# Antibody Fv variants against an AsnC family transcriptional regulator

The binder covered a helix of the target, an AsnC family transcriptional regulator, along with nearby loops and strands. This surface mixed charged side chains with hydrophobic patches and exposed backbone.

Target: MVRAYVLITATAGKALEVVERLRSSPGVIHADAITGEYDVIAEVEAEDIAGIGRLVVERVQSNGVLKTITCLAVQ

Starting design: VH: QVQLVQSGAEVKKPGASVKVSCKGSGYTSTLVVIHWVRQAPGQRLEWIGEIATNNGNTKYNQKFKGRVTLTVDISASTAYMELSSLRSEDTAVYYCARHDIDYLEEIWGQGTLVTVSS VL: DVVMTQSPLSLPVTPGEPASISCRSSQSVQNINGYNFLNWYLQKPGQSPQLLIYGASNRASGVPDRFSGSGSGTDFTLKISRVEAEDVGVYYCMQYFDGPITFGQGTKVEIK

The two are predicted to dock like this:
Amino acid sequence: MVRAYVLITATAGKALEVVERLRSSPGVIHADAITGEYDVIAEVEAEDIAGIGRLVVERVQSNGVLKTITCLAVQ
Amino acid sequence: QVQLVQSGAEVKKPGASVKVSCKGSGYTSTLVVIHWVRQAPGQRLEWIGEIATNNGNTKYNQKFKGRVTLTVDISASTAYMELSSLRSEDTAVYYCARHDIDYLEEIWGQGTLVTVSS
Amino acid sequence: DVVMTQSPLSLPVTPGEPASISCRSSQSVQNINGYNFLNWYLQKPGQSPQLLIYGASNRASGVPDRFSGSGSGTDFTLKISRVEAEDVGVYYCMQYFDGPITFGQGTKVEIK
């Protein structure tokens, strides 16, 4: 399994909706609304790096998401 | 590659419930979602909802809110859709579809005809 | 709900000729990064639907290269460069960007 943290910029007013959607998605371990430069952080997992990429596209980048940055967990 | 095997056709009276099973494999090891979709005679495909097999989380089409329950038995690799308070408009072929996000793979069951008649 | 509208609803074709199916969504199904949350399915006679195209333009595994998808935002097209007898059936577009997953009405492709 590969783990990653996804930093998310949400559409104005949509951060909570994004968090709720992510918390019900497969492969999402945690999701929280956060302060600072980004609006939401998610911890995700998949079988390999390509799976992380597909999970981000299919489940993270739907409505309400303007930008994502995926940071692979090194351990 | 194993196909999804659904339970057999059902004939029900209005007001009854039906529970359709969908047996597959590998529900616990990957990013797997089981979708349920129906098709009434001569009508378009209609999404009922989905269940994530790793955590049991569900999303439902609001059209069916309060009447549909999706479950999964991970040890049996079987997903279930239960639809209650049946009426004639619920007569349709009901499909399960396994979507594997890791492999971009989508496999459909053979369909289960549910007929609701008085 | 996002309404998906297909055109034509019936498409008689001669084998070896091209075919084209249009799908329009009532709102954009494209995210800011350009990904289109739009799939195409084929339901052959007596069979379950099968995925042909995901993300508007990507062929699913095992799908012949005579199938191609294009478009963005609200307007999408499925093309078959040379129709074969095995391509008959009902084609559906589907969106999963917003709200419940919704399908088009279907386009029945048949040999004339």

Nothing was measured at the bench: every structure and every effect was a computed prediction. Numbering is sequential along each chain. Binder residues are marked VH or VL, and unmarked residues belong to the target. Each variant was built on the running best and compared with it.

## 1. VH N55K + VL I32N

Our calculations indicated that VH N55K + VL I32N strongly favored complex formation. VL I32 had rested against target L66, and asparagine kept that contact while adding a hydrogen bond to the L66 backbone. VH 55 only traded a faint contact with S25 for faint ones with V28 and I29. The hydrogen bond was a plausible contributor, though not tested alone. Both substitutions were carried forward.

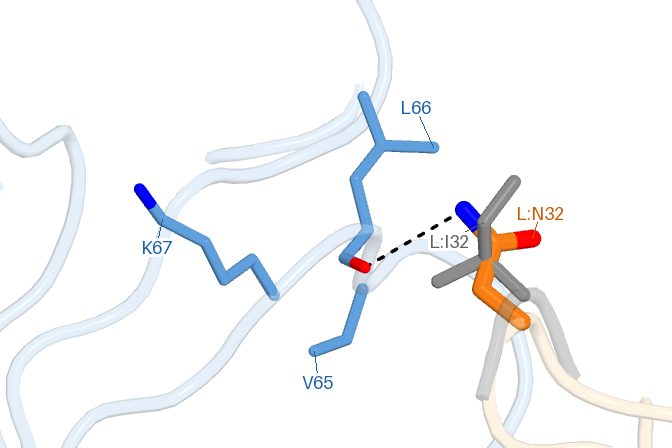
VL I32N beside target V65, L66 and K67, with the old side chain gray, the new one orange and target residues blue. Only one of the repeated predictions is pictured each time, with dashes for its possible hydrogen bonds; the discussion ignores those that don't recur across predictions.

## 2. VH T30I + VL F37K

The VH T30I + VL F37K change seemed to hurt predicted binding badly. VH T30 had lain against M1 and E45, and VL F37 against E58, Q61 and S62. The variant could not be placed reliably. A flexible lysine may have been a poor replacement for the broad ring, even near acidic E58.

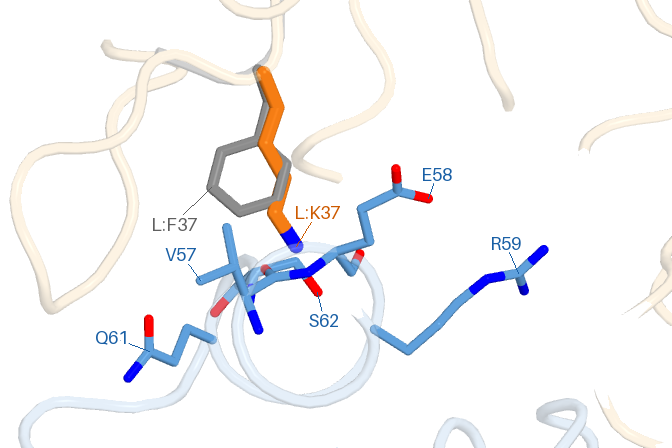
VL F37K laid onto the earlier pose, with target V57, E58, R59, Q61 and S62.

## 3. VH L31Y + VH I101E

For VH L31Y + VH I101E, the model expected binding to fall sharply. VH L31 had contacted P26, A46 and L55, while VH I101 lay along R54, L55 and E58. No dependable pose emerged. Tyrosine may have been too bulky, and glutamate would have put a negative charge near E58.

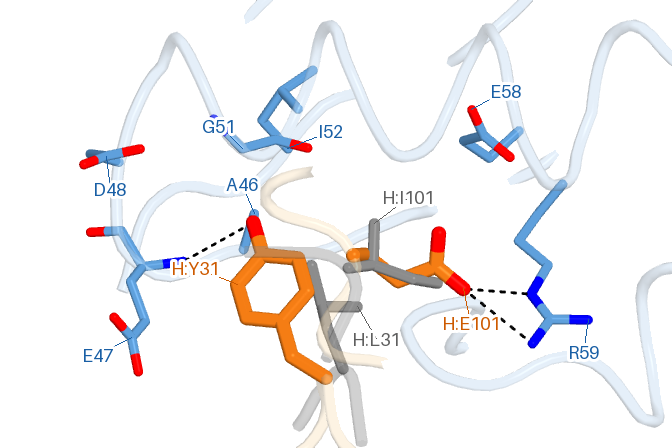
VH L31Y + VH I101E among target residues including A46, E47, G51, E58 and R59.

## 4. VL V29L + VL N32S

What VL V29L + VL N32S did, basically, was greatly reduce predicted binding. The placement became uncertain. Serine may have been too short to reach the L66 backbone as VL N32 had. VL V29 had no consistent target contact, so any effect there was probably indirect.

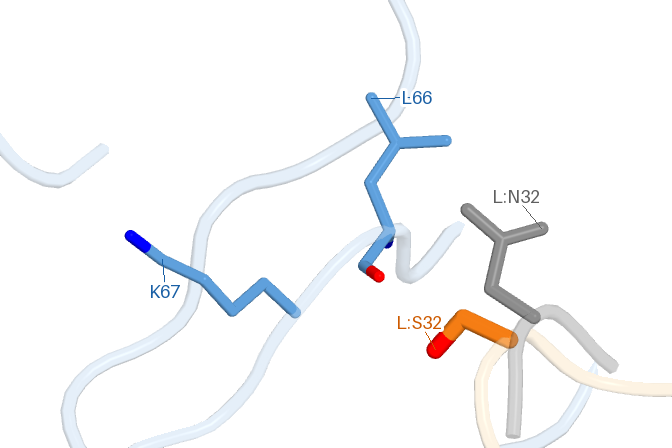
VL N32S superimposed on the earlier pose, near target L66 and K67.

## 5. VL N31Q + VL N32L

Our calculations indicated that VL N31Q + VL N32L strongly disfavored complex formation. The two asparagines had hydrogen-bonded to the backbone of Q61 and L66, respectively. Glutamine moves the amide outward and leucine lacks one, so both bonds may have suffered, though there was no trustworthy pose to check.

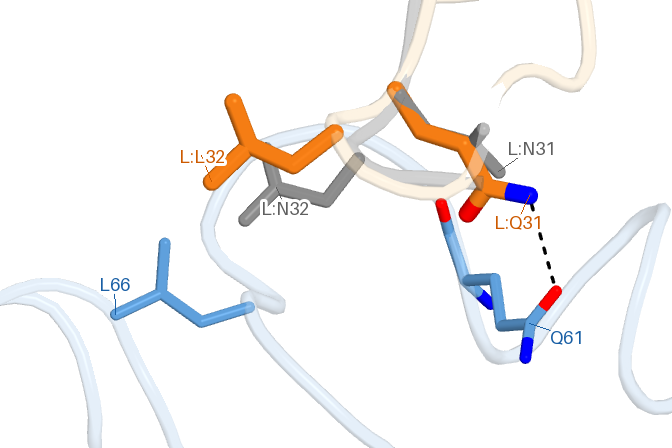
VL N31Q + VL N32L with target Q61 and L66.

## 6. VH L104G + VL N32I

The VH L104G + VL N32I change seemed to hurt in the model. Glycine gave up most of the packing between VH L104 and R54. VL I32 still touched L66 but lost the hydrogen bond. Either loss could have accounted for the decline.

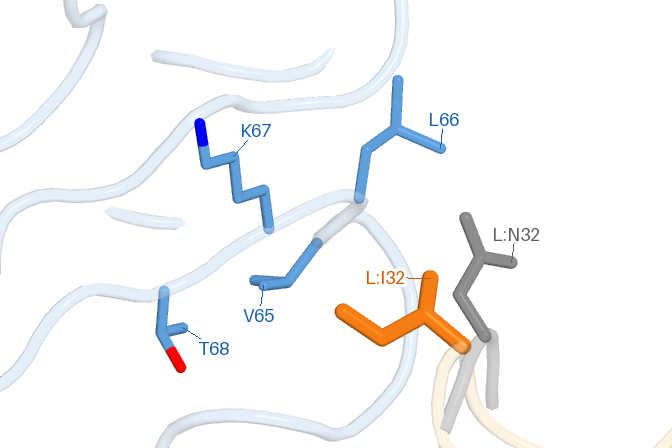
VL N32I next to target V65, L66, K67 and T68.

## 7. VH H35D + VH T58Q

For VH H35D + VH T58Q, binding was expected to drop steeply. VH H35 had only grazed R59, as VH T58 had S24, and the variant found no reliable placement. Such marginal contacts did not explain the result.

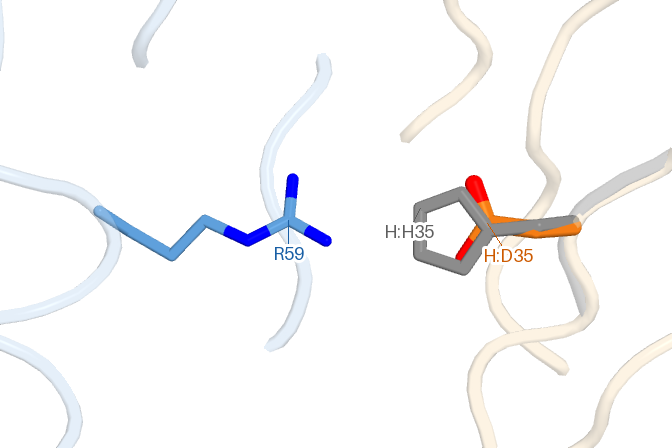
VH H35D overlaid on the earlier pose, near target R59.

## 8. VH D102G + VL I101Y

In essence, VH D102G + VL I101Y gave predicted binding a large boost. VH D102 had bonded to R54 through its backbone but held its charge near acidic E47 and D48. Glycine, which only brushed R54, may have relieved an awkward placement of that charge. VL 101 went from no steady contact to a light touch on R59.

Elsewhere, VH L31 gained packing with G51, VH I101 with R59 and VL Y96 with E58, although VH I101 lost its backbone bond to R54. Neither substitution could be credited alone. This variant became the running best.

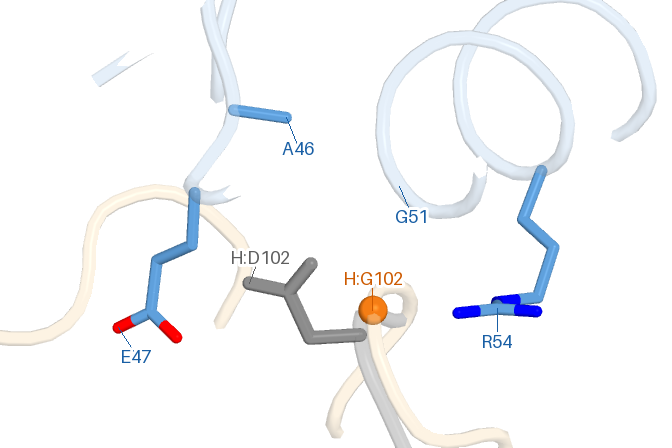
VH D102G with target A46, E47, G51 and R54.

## 9. VH H99Y + VH G102R

Our calculations indicated that VH H99Y + VH G102R heavily disfavored complex formation. VH H99 had packed against E58 and hydrogen-bonded to it. The binder now sat differently, with VH Y99 skimming G53 and V57, and VH R102 pairing backbones with T70 instead of brushing R54. The larger side chains may not have fitted the previous arrangement.

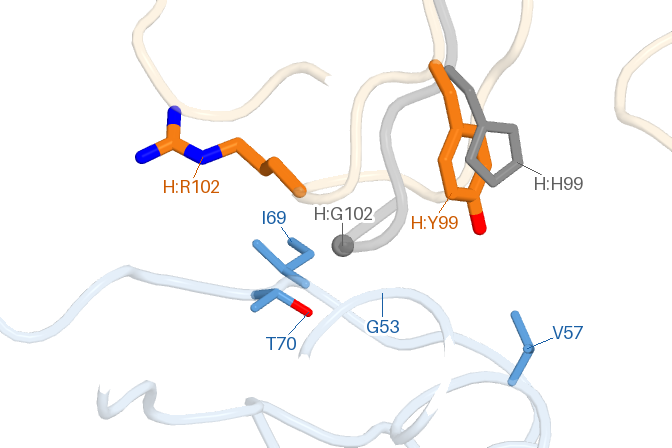
VH H99Y + VH G102R near target G53, V57, I69 and T70, with the old binder laid onto the new pose.

## 10. VH K55N + VL F97Y

The VH K55N + VL F97Y change appeared to hurt modelled binding severely. In the running best, VH K55 formed a salt bridge with E45, while VL F97 covered S62 and N63 and paired backbones with N63. The variant adopted another pose, where VH N55 had no steady partner and the VL Y97 backbone bonded to R54. The lost charge, the added hydroxyl or both could have been responsible.

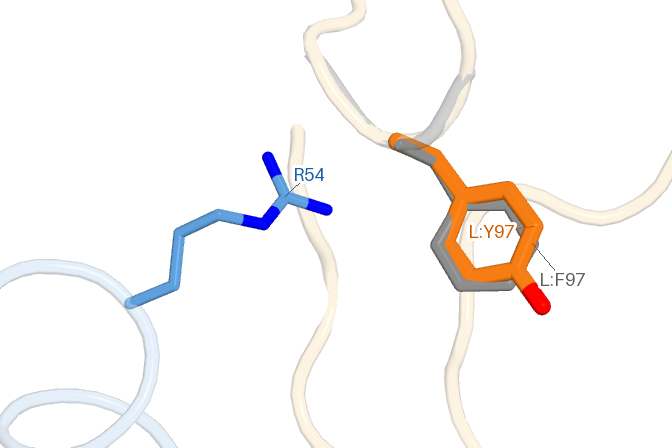
VL F97Y near target R54, with the old binder superimposed on the new pose.

## 11. VH N54K + VL G99F

For VH N54K + VL G99F, the model expected binding to rise. VL G99 had made no lasting contact, whereas phenylalanine lay against R21, and arginine offers a good surface for an aromatic ring. VH 54 had no steady contact before or after, so the ring was the likelier, though unproven, cause. Both substitutions joined the running best.

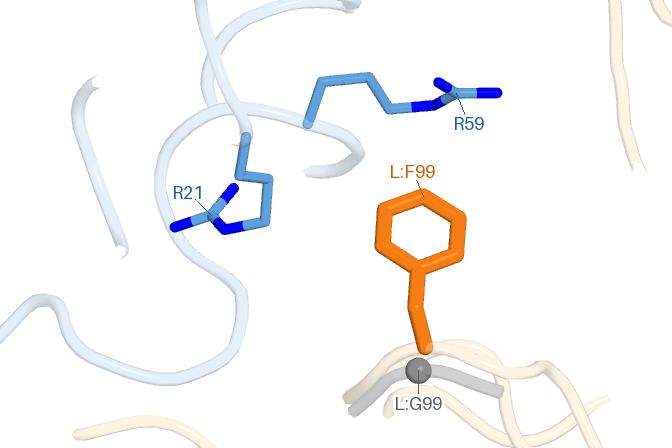
VL G99F with target R21 and R59.

## 12. VH Y103F + VL F37H

What VH Y103F + VL F37H did was reduce computed binding. Removing the VH Y103 hydroxyl cost its hydrogen bond to E47. VL H37 still packed against E58 and S62, but exchanged packing with V57 and Q61 for hydrogen bonds to their backbone. VL N31 gained contacts with Q61, while VH T30 lost its backbone bond to G27. The gains apparently did not cover the losses.

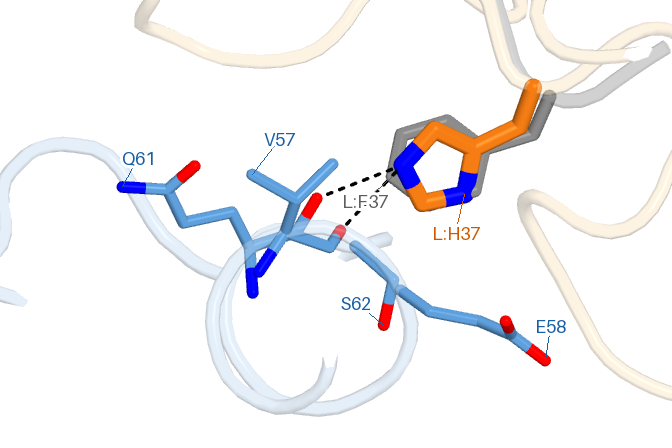
VL F37H beside target V57, E58, Q61 and S62.

## 13. VH L31F + VL F97L

Our calculations indicated that VH L31F + VL F97L strongly disfavored the complex. VL L97 preserved the contacts with S62 and N63. VH F31 kept A46 but left G51 and L55 for M1, G27, E45 and E47. VH I101 gained P26 and lost R54, VH T30 lost E45, and VH Y103 lost its bond to E47. As in variant 3, a ring at VH 31 may have been too large.

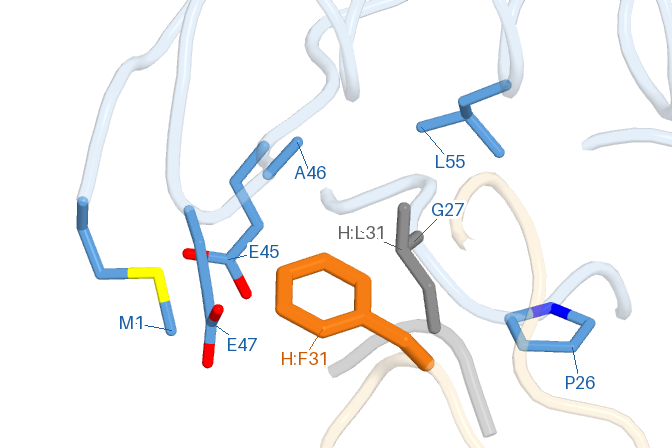
VH L31F among target M1, P26, G27, E45, A46, E47 and L55.

## 14. VH H99E + VH G102E

The VH H99E + VH G102E change seemed to do essentially nothing to predicted binding. VH 99 traded its hydrogen bond to E58 for a salt bridge with R59, while sitting near the like charge of E58. VH E102 kept the backbone bond to R54 that glycine made in the running best. It also packed against E47 and bonded to its backbone, despite the negative charges of E47 and D48. Attraction and repulsion may have cancelled, and the running best stayed.

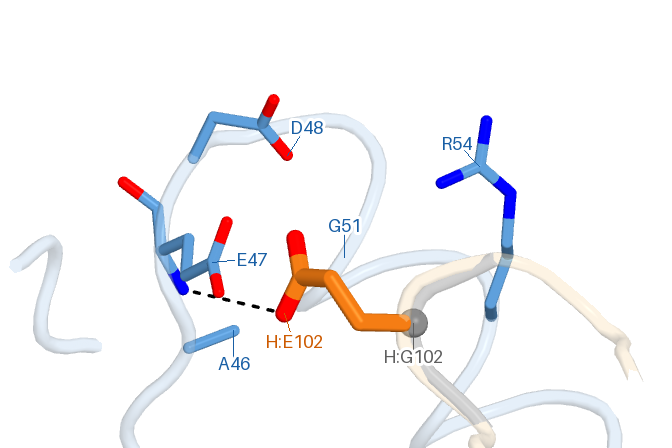
VH G102E with target A46, E47, D48, G51 and R54.

## 15. VH T30D + VL F99I

For VH T30D + VL F99I, the model expected binding to fall. VH D30 retained the backbone bond to G27, but lost packing with M1 and E45 and brought a like charge near E45. VL I99 did not keep the ring's contact with R21. VH N57 also lost its bond to R23, and VL Y96 its packing with E58. New contacts from VH K59 to R21, S24 and S25 apparently fell short of compensating.

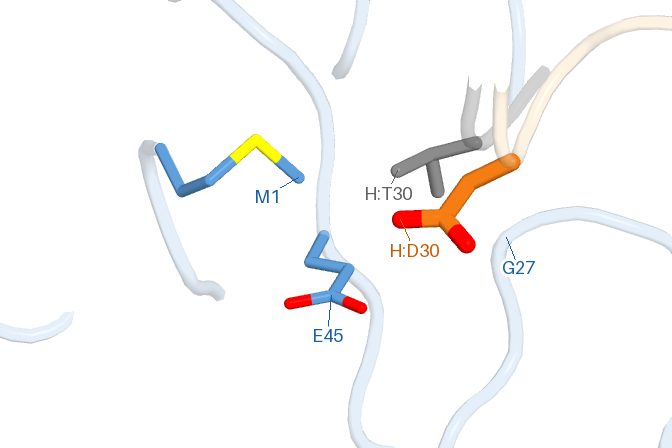
VH T30D near target M1, G27 and E45.

## The best design and the target's preferences

Variant 11 ranked best overall, far above the start, and its interface was predicted with confidence. It carried VH N54K + N55K + D102G and VL I32N + G99F + I101Y.

Final design: VH: QVQLVQSGAEVKKPGASVKVSCKGSGYTSTLVVIHWVRQAPGQRLEWIGEIATKKGNTKYNQKFKGRVTLTVDISASTAYMELSSLRSEDTAVYYCARHDIGYLEEIWGQGTLVTVSS VL: DVVMTQSPLSLPVTPGEPASISCRSSQSVQNNNGYNFLNWYLQKPGQSPQLLIYGASNRASGVPDRFSGSGSGTDFTLKISRVEAEDVGVYYCMQYFDFPYTFGQGTKVEIK

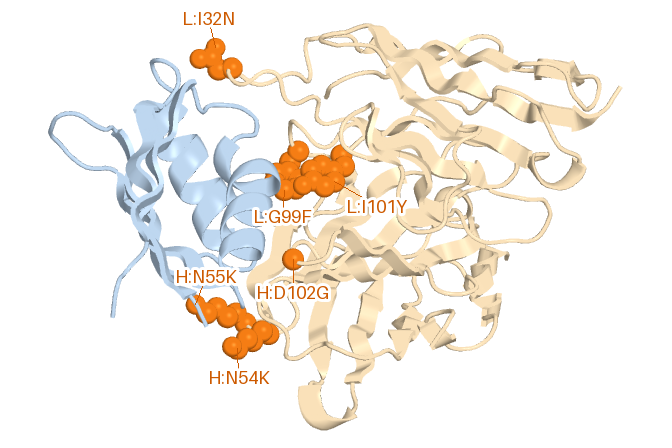
The whole final complex, with the target pale blue, the binder pale orange and side chains that differ from the start as orange spheres.

Because substitutions came in pairs, preferences at single positions remained inferences. The predictions favored covering the target helix around R54 to Q61 with aliphatic side chains at VH 31, 101 and 104 and phenylalanine at VL 37. They also favored phenylalanines at VL 97, against S62 and N63, and at VL 99, against R21.

The preferred polar contacts came from asparagines at VL 31 and 32 reaching the target backbone, VH H99 bonding to E58, and VH Y103 to E47. VH E50 paired with R59 but was never varied. Threonine suited VH 30 and glycine suited VH 102, although glutamates at VH 99 and 102 were tolerated together.

The predictions argued against rings at VH 31, charges at VL 37 or VH 101, tyrosine at VH 99 combined with arginine at VH 102, and acidic side chains near E45, E47 or D48 that brought no compensating contacts.